The target is a type IV restriction endonuclease Mrr domain-containing protein from Roseiflexus, possibly just one domain of it, and the binder is a nanobody. Nothing here rests on a binding measurement: every structure and every effect is predicted.

The target sequence: MVKRSKPPDFERMAREAGYRITGIEQLRSNRWLLTLSDGNGRTVLVLAQARSLIGSADVQDLWELVRLRNPATGILLALDGSFSPTAHHTCAELRDQRLHLCTSLPSAAISAVEQSSANGAFASSR

The starting nanobody: QVQLVESGGGLVQAGGSLRLSCAASGSIYSANRVGWYRQAPGKQRELVAAIFGYSFIVYADSVKGRFTLSRDNAKNTVYLQMNSLKPEDTAVYYCNVLTDEEYWGQGTQVTVSS

Predicted starting complex, target first:
């Protein structure tokens, strides 16, 4: 029997970063898959890990989910630990701009503004 | 260390069914991911279906509703039931187990004739 740890307060973490949670799946005692919405209908997938060292295998898992679901962003979130050099190397080798390795959720408001500017929001205000 | 042996591949007519099995030499209960990939000639290997963690199952869009992934933890075996097969499903199918390391089976050929 796998021991299950108490989950982090994902609702608070998402709310503080400006996301709405649309799905939470506990994959293992220390691993969760979150599906977030940034309020513009864009999906963000977060593979959250409560491990001291997050490696290449975790990046590969996120990438598979990103390829299948085609979210706007895929985040490998280190809750309590750090990323190994092989995790960084694997992420770089995959060359998928949707993948991000993070120690905290990036703000949805900053991402939404950057996305709007890139998509011509600046031009629209003229 | 985990060794994986696939079986159940073969030649089948379009619309037919096959059941793939993957027997693991050790426990796969705690694996990060257990499932099946496939590779057609000249194409990249792609995920077909996988169980992430305890019970979270994902399928490639091209096989949803036709393929069913299941696991028998007591037998350390993963099954892929493939129904309504199409010629586009022709590929070598690989069993895959991801722990802190990634393990692959030898592959089993599935050929679907029109």
């Amino acid at each position: 029997m796998v021991k299950r740890s108490k989950p982090p307060d994902f609702e608070r973490m998402a709310r503080e970063a400006g996301y709405r949670i649309t799905g939470i799946e506990q994959l293992r005692s220390n691993r969760w898959l979150l599906t977030l919405s940034d309020g513009n209908g864009r999906t963000v997938l977060v593979l959250a890990q409560a491990r001291s060292l997050i490696g290449s295998a975790d990046v590969q898992d996120l990438w598979e989910l990103v390829r299948l679901r085609n979210p706007a962003t895929g985040i490998l979130l280190a809750l309590d630990g750090s990323f190994s050099p092989t995790a960084h190397h694997t992420c770089a080798e995959l060359r998928d701009q949707r993948l991000h390795l993070c120690t905290s959720l990036p703000s949805a408001a900053i991402s939404a503004v950057e996305q709007s500017s890139a998509n011509g929001a600046f031009a629209s205000s003229r | 260390q985990v060794q994986l042996v696939e079986s159940g591949g073969g030649l089948v007519q379009a619309g037919g069914s096959l059941r793939l099995s993957c027997a693991a030499s050790g426990s796969i209960y705690s694996a990060n991911r257990v499932g099946w990939y496939r590779q057609a000639p000249g194409k990249q290997r792609e995920l077909v279906a996988a169980i992430f963690g305890y019970s979270f199952i994902v399928y490639a869009d091209s096989v949803k509703g036709r393929f069913t992934l299941s696991r028998d933890n007591a037998k350390n075996t993963v099954y892929l039931q493939m129904n309504s097969l199409k010629p586009e499903d022709t590929a070598v199918y690989y069993c895959n187990v991801l722990t802190d390391e990634e393990y692959w089976g030898q592959g089993t050929q599935v050929t679907v004739s029109s």

Residues are numbered straight along each chain, not by an antibody scheme. At the start, the binder's CDR2 lies across a strand and a helix of the target. Its Phe52 rests on target Leu27, Asp61 and Leu65, its Phe56 on Glu25, Leu27 and Leu33, and its Val58 on Leu68. Binder Tyr54 covers target Leu27 and Arg28, pairs backbone to backbone with Leu27, and hydrogen-bonds to the Ser29 backbone. In CDR1, Asn32 hydrogen-bonds to target Arg28, and Arg33 forms a salt bridge with target Asp61. Framework Tyr37 meets target Glu64, and Leu98 of CDR3 meets target Ala57.

Each mutant carries replacements in the binder and is compared with the baseline, the best design so far.

Is F56L with V58I likely to harm binding? Yes, likely a great deal. Both sit in CDR2. Leu56 keeps target Leu27 but lets go of Glu25 and Leu33, and binder Phe52 also loses Leu27. Ile58 meets target Leu68 as valine did. Thinner cover over the strand may be the cost, though neither replacement can be blamed alone.

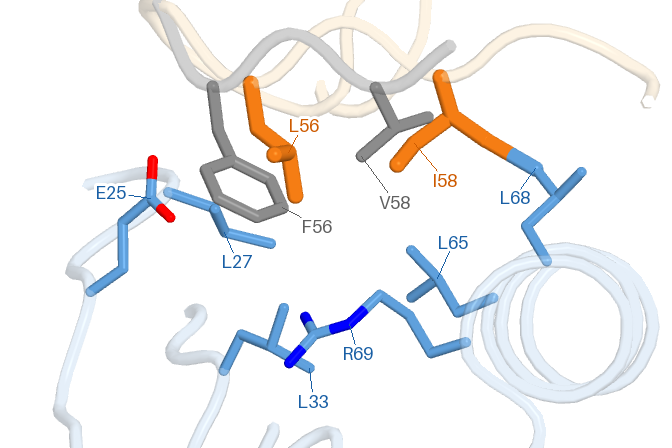
F56L and V58I near target Glu25, Leu27, Leu33 and Leu68, with old side chains gray, new ones orange and target residues blue. Only one of the repeated predictions is pictured each time, with dashes for its possible hydrogen bonds; only those that persist from model to model count as bonds in the text.

Should S30W with F52Y be considered a gain-of-binding mutant? No, it is predicted to lose binding. Trp30 in CDR1 only grazes target Arg28, as serine did, and Tyr52 keeps the phenylalanine's partners. Binder Tyr29 and Ala31 even gain backbone hydrogen bonds to Arg28. These contacts do not explain the loss, although the added hydroxyl may sit poorly among the target's leucines.

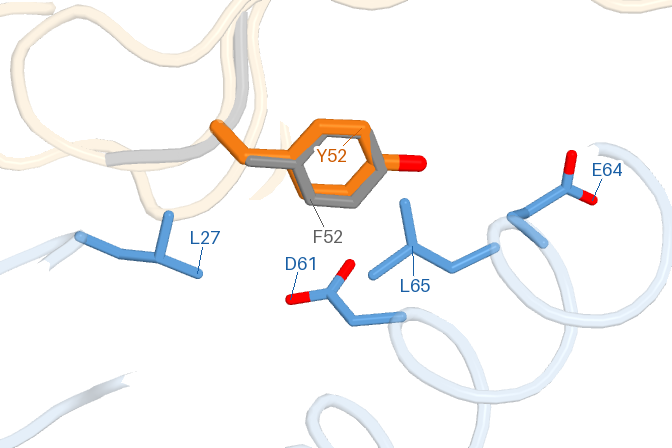
F52Y beside target Leu27, Asp61, Glu64 and Leu65.

Does F52D with Y59W make the modelled association less stable? Yes, far less, and no reliable pose emerges. Binder Tyr59, in CDR2, was only brushing target Leu68. Phe52 lay against target Leu27, Leu65 and Asp61, so aspartate would plausibly strip cover from the leucines while setting one negative charge beside another.

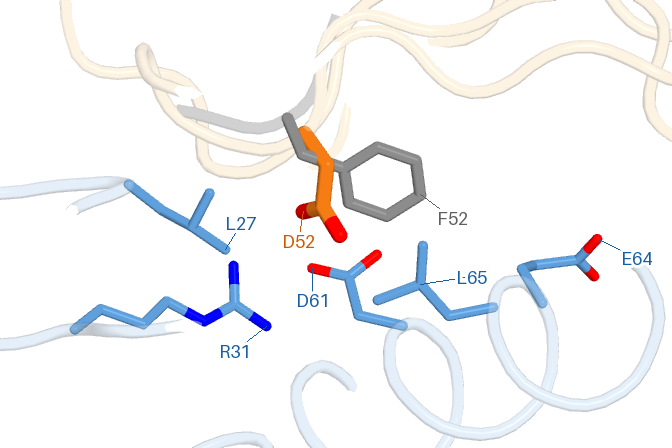
F52D laid onto the baseline pose, near target Leu27, Asp61 and Leu65.

Consider N32L with F56L. Does it raise, lower or preserve predicted binding? It raises it, and both replacements enter the baseline. Binder position 32 trades its hydrogen bond to target Arg28 for packing against Arg31 and Ala57, while Leu56 touches target Glu25 and Leu27. Binder Ala31 gains a backbone hydrogen bond to Arg28, binder Arg33 and Phe52 reach Glu64, and Phe52 leaves Leu27. Leucine probably suits the alanine's methyl group and the arginine's hydrocarbon stem. Notice that F56L has now appeared in both a loss and a gain.

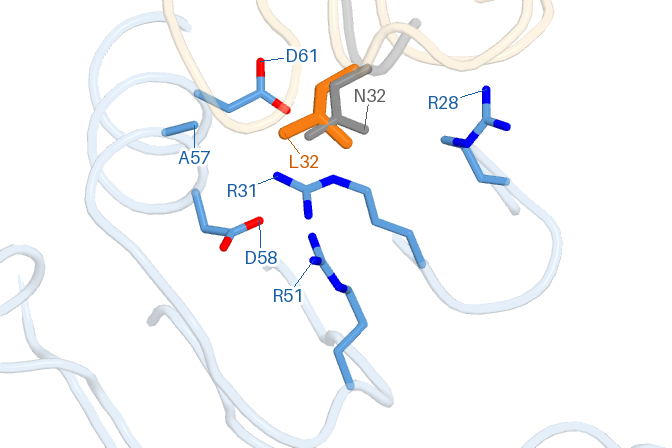
N32L among target Arg28, Arg31, Ala57 and Asp58.

Is S30D with L98N likely to be harmful to binding? Yes, the predicted harm is large. Asp30 gains a backbone hydrogen bond to target Arg28. Leu98 was packing on target Ala57 and Asp61; asparagine stays against Ala57 and hydrogen-bonds to its backbone and to Asp61. But binder Arg33 loses target Glu64, and Phe52 loses Leu68. New hydrogen bonds, which must compete with water, apparently fail to repay the lost packing.

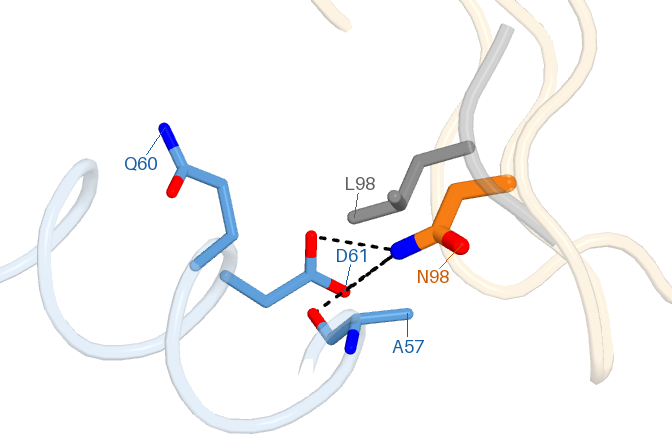
L98N beside target Ala57, Gln60 and Asp61.

Should we expect a gain of binding from A31L with L56I? No, we expect a heavy loss, and the binder cannot be placed with confidence. Ala31 was bonding to target Arg28 through its backbone, and Leu56 lay on target Glu25 and Leu27. Extra bulk in CDR1 or branching close to the CDR2 backbone could disturb either fit.

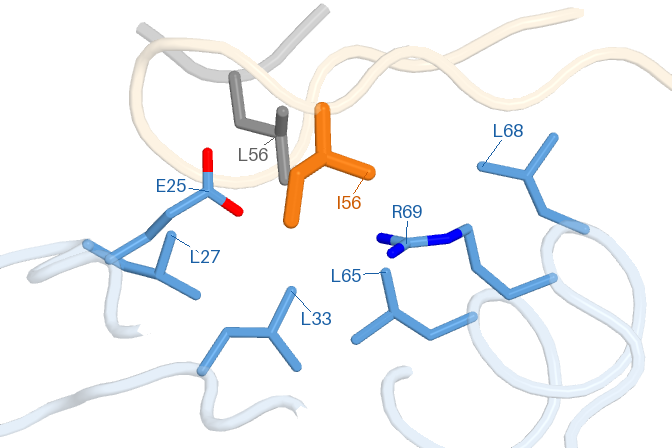
L56I near target Glu25, Leu27 and Leu33.

Does L32W with V58I destabilize the predicted association? Yes, severely, leaving no trustworthy pose. Isoleucine adds just one carbon next to target Leu68. Tryptophan is the more drastic replacement, and its double ring may be too large for the space leucine fills by target Arg31 and Ala57.

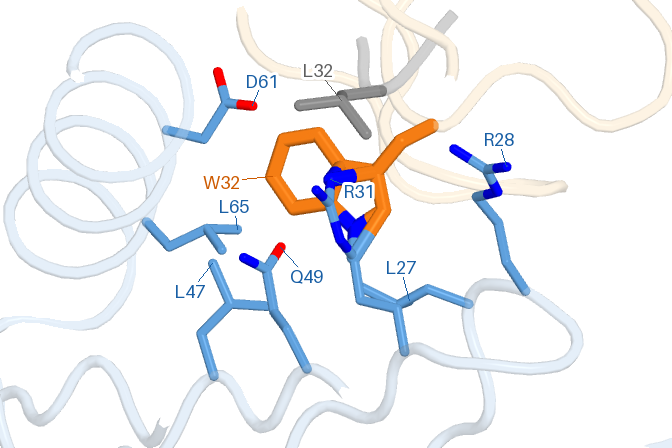
L32W near target Arg28, Arg31 and Asp61.

Take R33K with F52V. Does predicted binding rise, fall or hold? It falls steeply, and the placement becomes uncertain. Binder Arg33 was pairing with target Asp61 and leaning on Glu64; lysine keeps the charge but lacks arginine's flat, forked tip. Valine probably cannot span target Asp61, Glu64, Leu65 and Leu68 as Phe52 does. Either could matter.

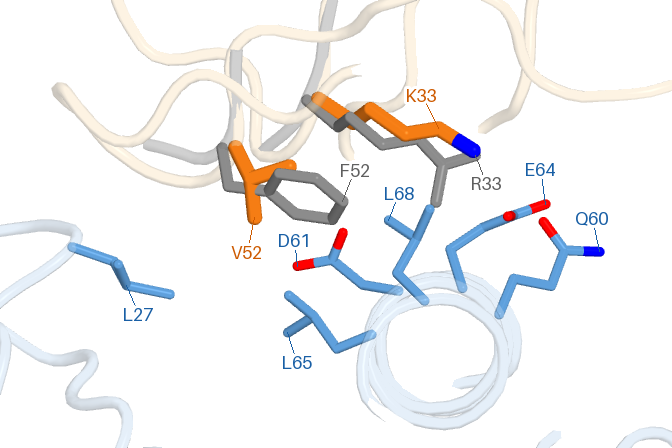
R33K and F52V laid onto the baseline pose, by target Asp61, Glu64, Leu65 and Leu68.

Is G53S with L56Y likely to hurt binding? Yes, likely badly, with no dependable model of the complex. Gly53 in CDR2 skims target Leu27 and Arg28, where a side chain might crowd the strand or restrict the loop. Tyrosine brings a hydroxyl that neither phenylalanine nor leucine had to accommodate near target Glu25 and Leu27.

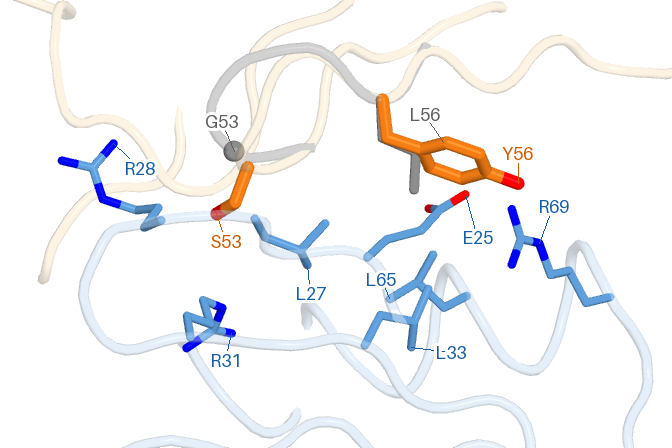
G53S and L56Y laid onto the baseline pose, near target Glu25, Leu27 and Arg28.

Would Y29T with G53R count as a gain-of-binding mutant? No, it is predicted to lose much of its binding and has no settled pose. Binder Tyr29 made only glancing contact with target Arg28. Arginine at 53 would put bulk and positive charge near target Arg28 and Arg31. Both mutants that replace Gly53 fare poorly, hinting that there is little room here.

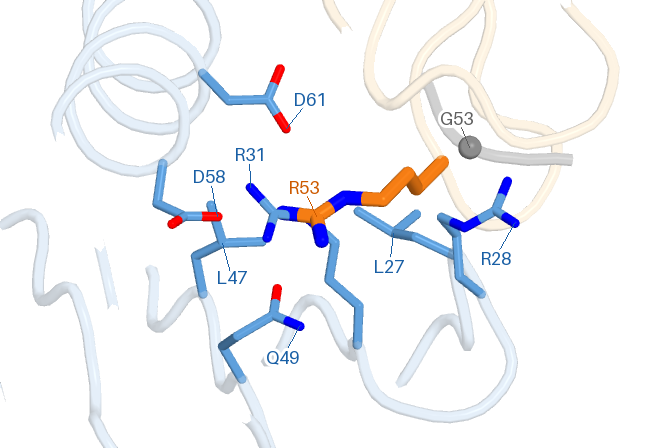
G53R laid onto the baseline pose, near target Leu27, Arg28 and Arg31.

Does Y29A with Y54E make the association less stable? No, it is predicted to become more stable, and this mutant becomes the baseline. Glu54 gives up the tyrosine's packing on target Leu27 but keeps the backbone pairing, still lies against Arg28, and now forms a salt bridge with it. Binder Ala29 makes a backbone hydrogen bond to Arg28, and Leu32 extends to target Asp58. Matching the arginine's charge is an attractive explanation, though the replacements share the credit.

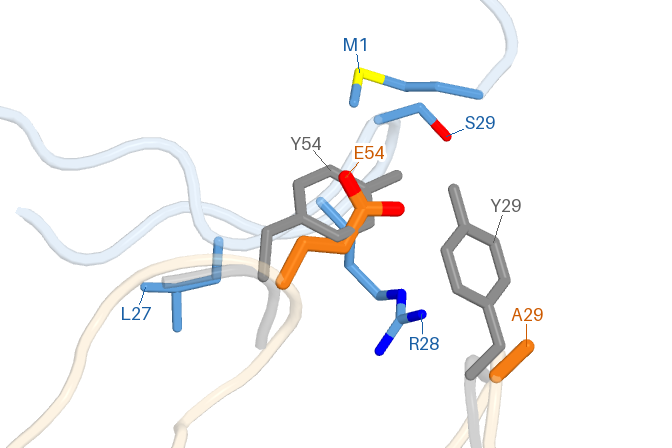
Y29A and Y54E beside target Leu27, Arg28 and Ser29.

Consider F52L with E54D. Is predicted binding raised, lowered or preserved? It is greatly lowered, and no convincing pose is found. Aspartate keeps the charge but is a carbon shorter, so it may reach target Arg28 less well. Leucine stays hydrophobic but gives up the broad ring that covered the target helix from Asp61 to Leu68.

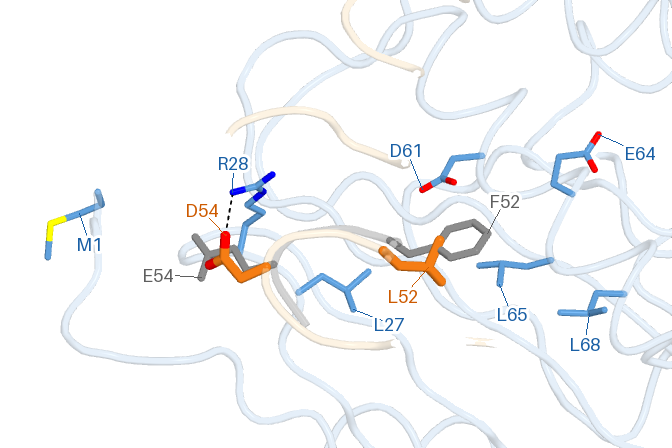
F52L and E54D near target Arg28, Asp61, Glu64, Leu65 and Leu68.

Is S30D with L32T likely to be harmful? Yes, predicted binding suffers greatly. Asp30, like serine, hardly meets target Arg28. Thr32 replaces leucine's packing on target Arg31, Ala57 and Asp58 with a backbone hydrogen bond to Arg31 and a hydrogen bond to Asp61. Binder Arg33, Phe52 and Leu98 lose target Glu64, Leu68 and Asp61, respectively. Again, polar bonds seem a poor exchange for close packing.

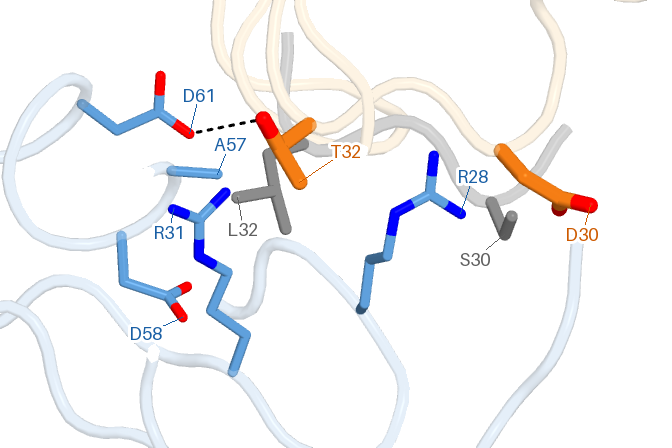
S30D and L32T near target Arg28, Arg31, Ala57 and Asp61.

Should S30M with F52L be expected to gain binding? No, the predicted loss is large. Met30 remains on the fringe of target Arg28. Leu52 holds target Asp61 and Leu65 but not Glu64 or Leu68, and the binder shifts. Its Leu32 leaves target Ala57 and Asp58 for Arg28 and Arg51, adding a backbone bond to Arg31, while its Arg33 loses Glu64. The ring at 52 may help seat the whole binder.

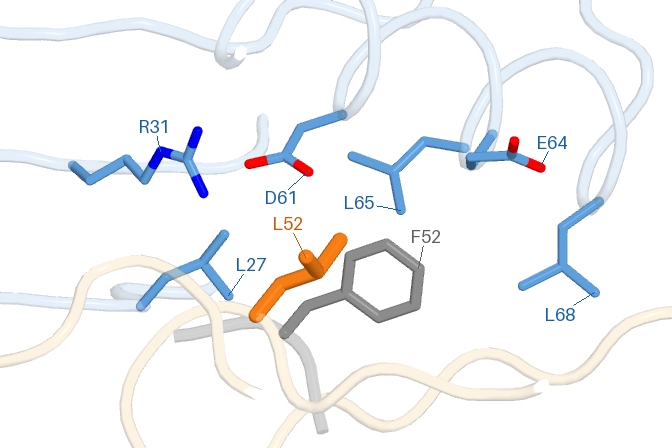
F52L among target Asp61, Glu64, Leu65 and Leu68.

Does A29Y with S30W make the association less stable? No, predicted stability is about the same, and the baseline stays. Restored Tyr29 keeps the backbone hydrogen bond to target Arg28, Trp30 now rests against that arginine, and binder Gly53 adds a backbone bond to it. These CDR1 positions appear able to hold large rings without profiting from them.

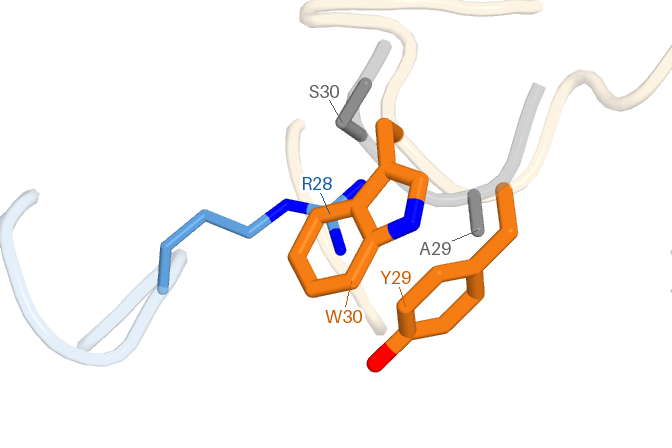
A29Y and S30W beside target Arg28.

Now consider V58I with T99I. Does it raise, lower or preserve predicted binding? It raises it, and both replacements are carried forward. Ile58 sits on target Leu68 as valine did, and Ile99 in CDR3, like threonine, scarcely reaches target Ala57. A little more hydrophobic surface may help, but the unchanged contacts offer no clear explanation. V58I also appeared in two large losses, so its company seems to matter.

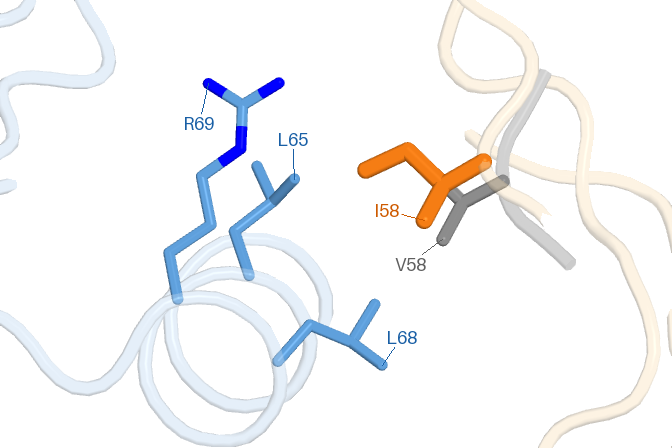
V58I beside target Leu65, Leu68 and Arg69.

Is S30N with F52L likely to harm binding? Yes, it is likely harmful. Asn30 gains a backbone hydrogen bond to target Arg28, but Leu52 again loses Glu64 and Leu68. The shift seen with S30M and F52L returns: binder Leu32 moves from target Ala57 and Asp58 toward Arg28 and Arg51, and binder Arg33 leaves Glu64. The same movement with a different residue at 30 points toward F52L as its cause.

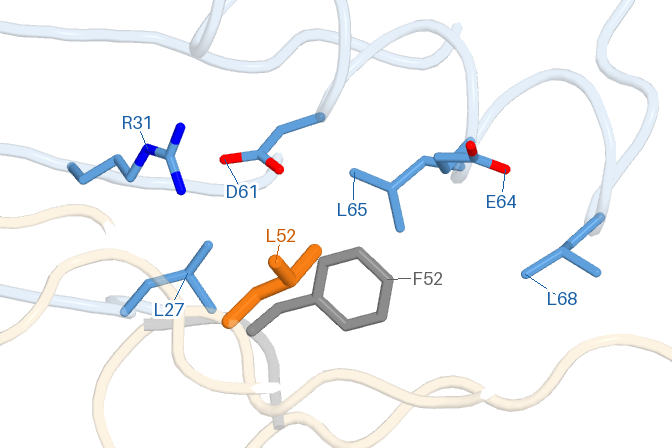
F52L near target Leu27, Asp61, Glu64, Leu65 and Leu68.

Should L32S with E54R be considered a gain-of-binding mutant? No, it is predicted to lose heavily, and its position on the target is unresolved. Serine is probably too small and polar to cover target Arg31, Ala57 and Asp58. Arginine at 54 would turn the salt bridge with target Arg28 into a meeting of like charges.

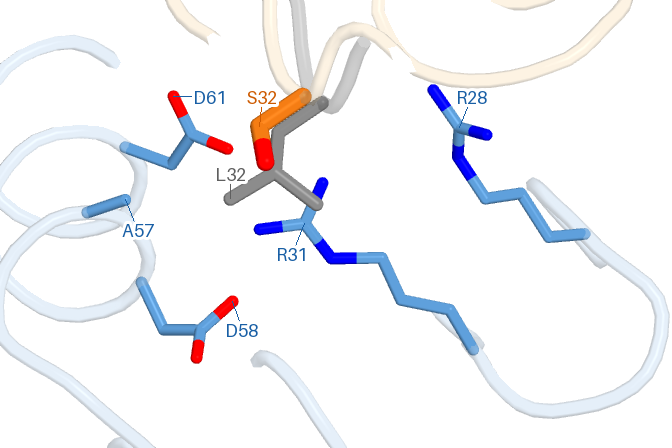
L32S near target Arg31, Ala57 and Asp58.

Does A31L with L32G make the modelled association less stable? Yes, much less, and no credible pose remains. Glycine removes the side chain that lay against target Arg31, Ala57 and Asp58, and may loosen CDR1. Leucine next door evidently does not compensate, and might disturb the backbone bond that Ala31 made to target Arg28.

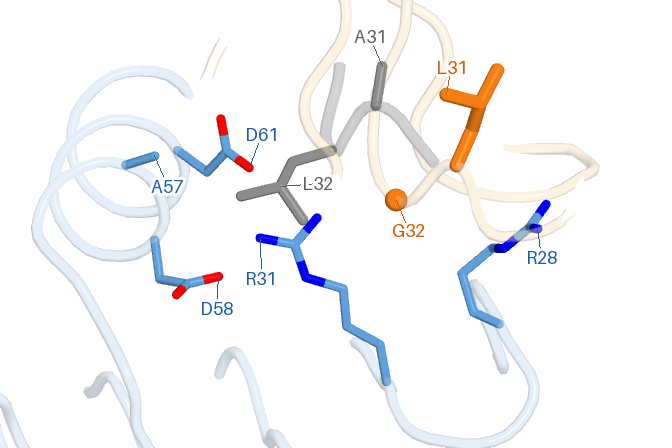
A31L and L32G near target Arg28, Arg31, Ala57 and Asp58.

The best design overall is therefore the baseline carrying Y29A, N32L, Y54E, F56L, V58I and T99I. It is predicted to bind far better than the start, with a confidently modelled interface.

Its sequence: QVQLVESGGGLVQAGGSLRLSCAASGSIASALRVGWYRQAPGKQRELVAAIFGESLIIYADSVKGRFTLSRDNAKNTVYLQMNSLKPEDTAVYYCNVLIDEEYWGQGTQVTVSS

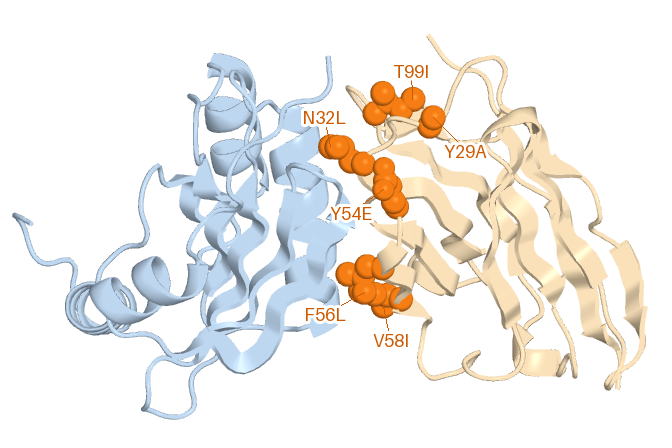
The whole final complex, with the target pale blue, the binder pale orange and side chains that differ from the start as orange spheres.

So what does this target want? Because replacements came in pairs, the lessons for single positions are inferences. On the target helix, the predictions favor phenylalanine at binder position 52, spanning Asp61, Glu64, Leu65 and Leu68; every mutant with tyrosine, leucine, valine or aspartate there does worse. Around it they favor binder Arg33 paired with target Asp61, Leu98 on Ala57 and Asp61, and Ile58 on Leu68. The framework helps too, with binder Tyr37 hydrogen-bonding to target Glu64 and binder Leu47 resting on Leu68. At binder position 32 they favor leucine, a medium-sized hydrophobic side chain, against target Arg31, Ala57 and Asp58.

Along the target strand, they favor glutamate at binder position 54, which pairs its backbone with Leu27 and its charge with Arg28. Beside it, the binder keeps Gly53, hydrogen-bonds from Ser55 to the target Gln26 backbone, and lays Leu56 on Glu25 and Leu27. Binder positions 29 and 31 hold target Arg28 through their backbones, with alanine preferred at 31 and more freedom at 29.

The predictions weigh against added bulk at binder positions 31 and 53, positive charge facing target Arg28, and very large, very small or polar residues at binder position 32. They also discourage trading the packing of the binder's Leu32 or Leu98 for hydrogen bonds.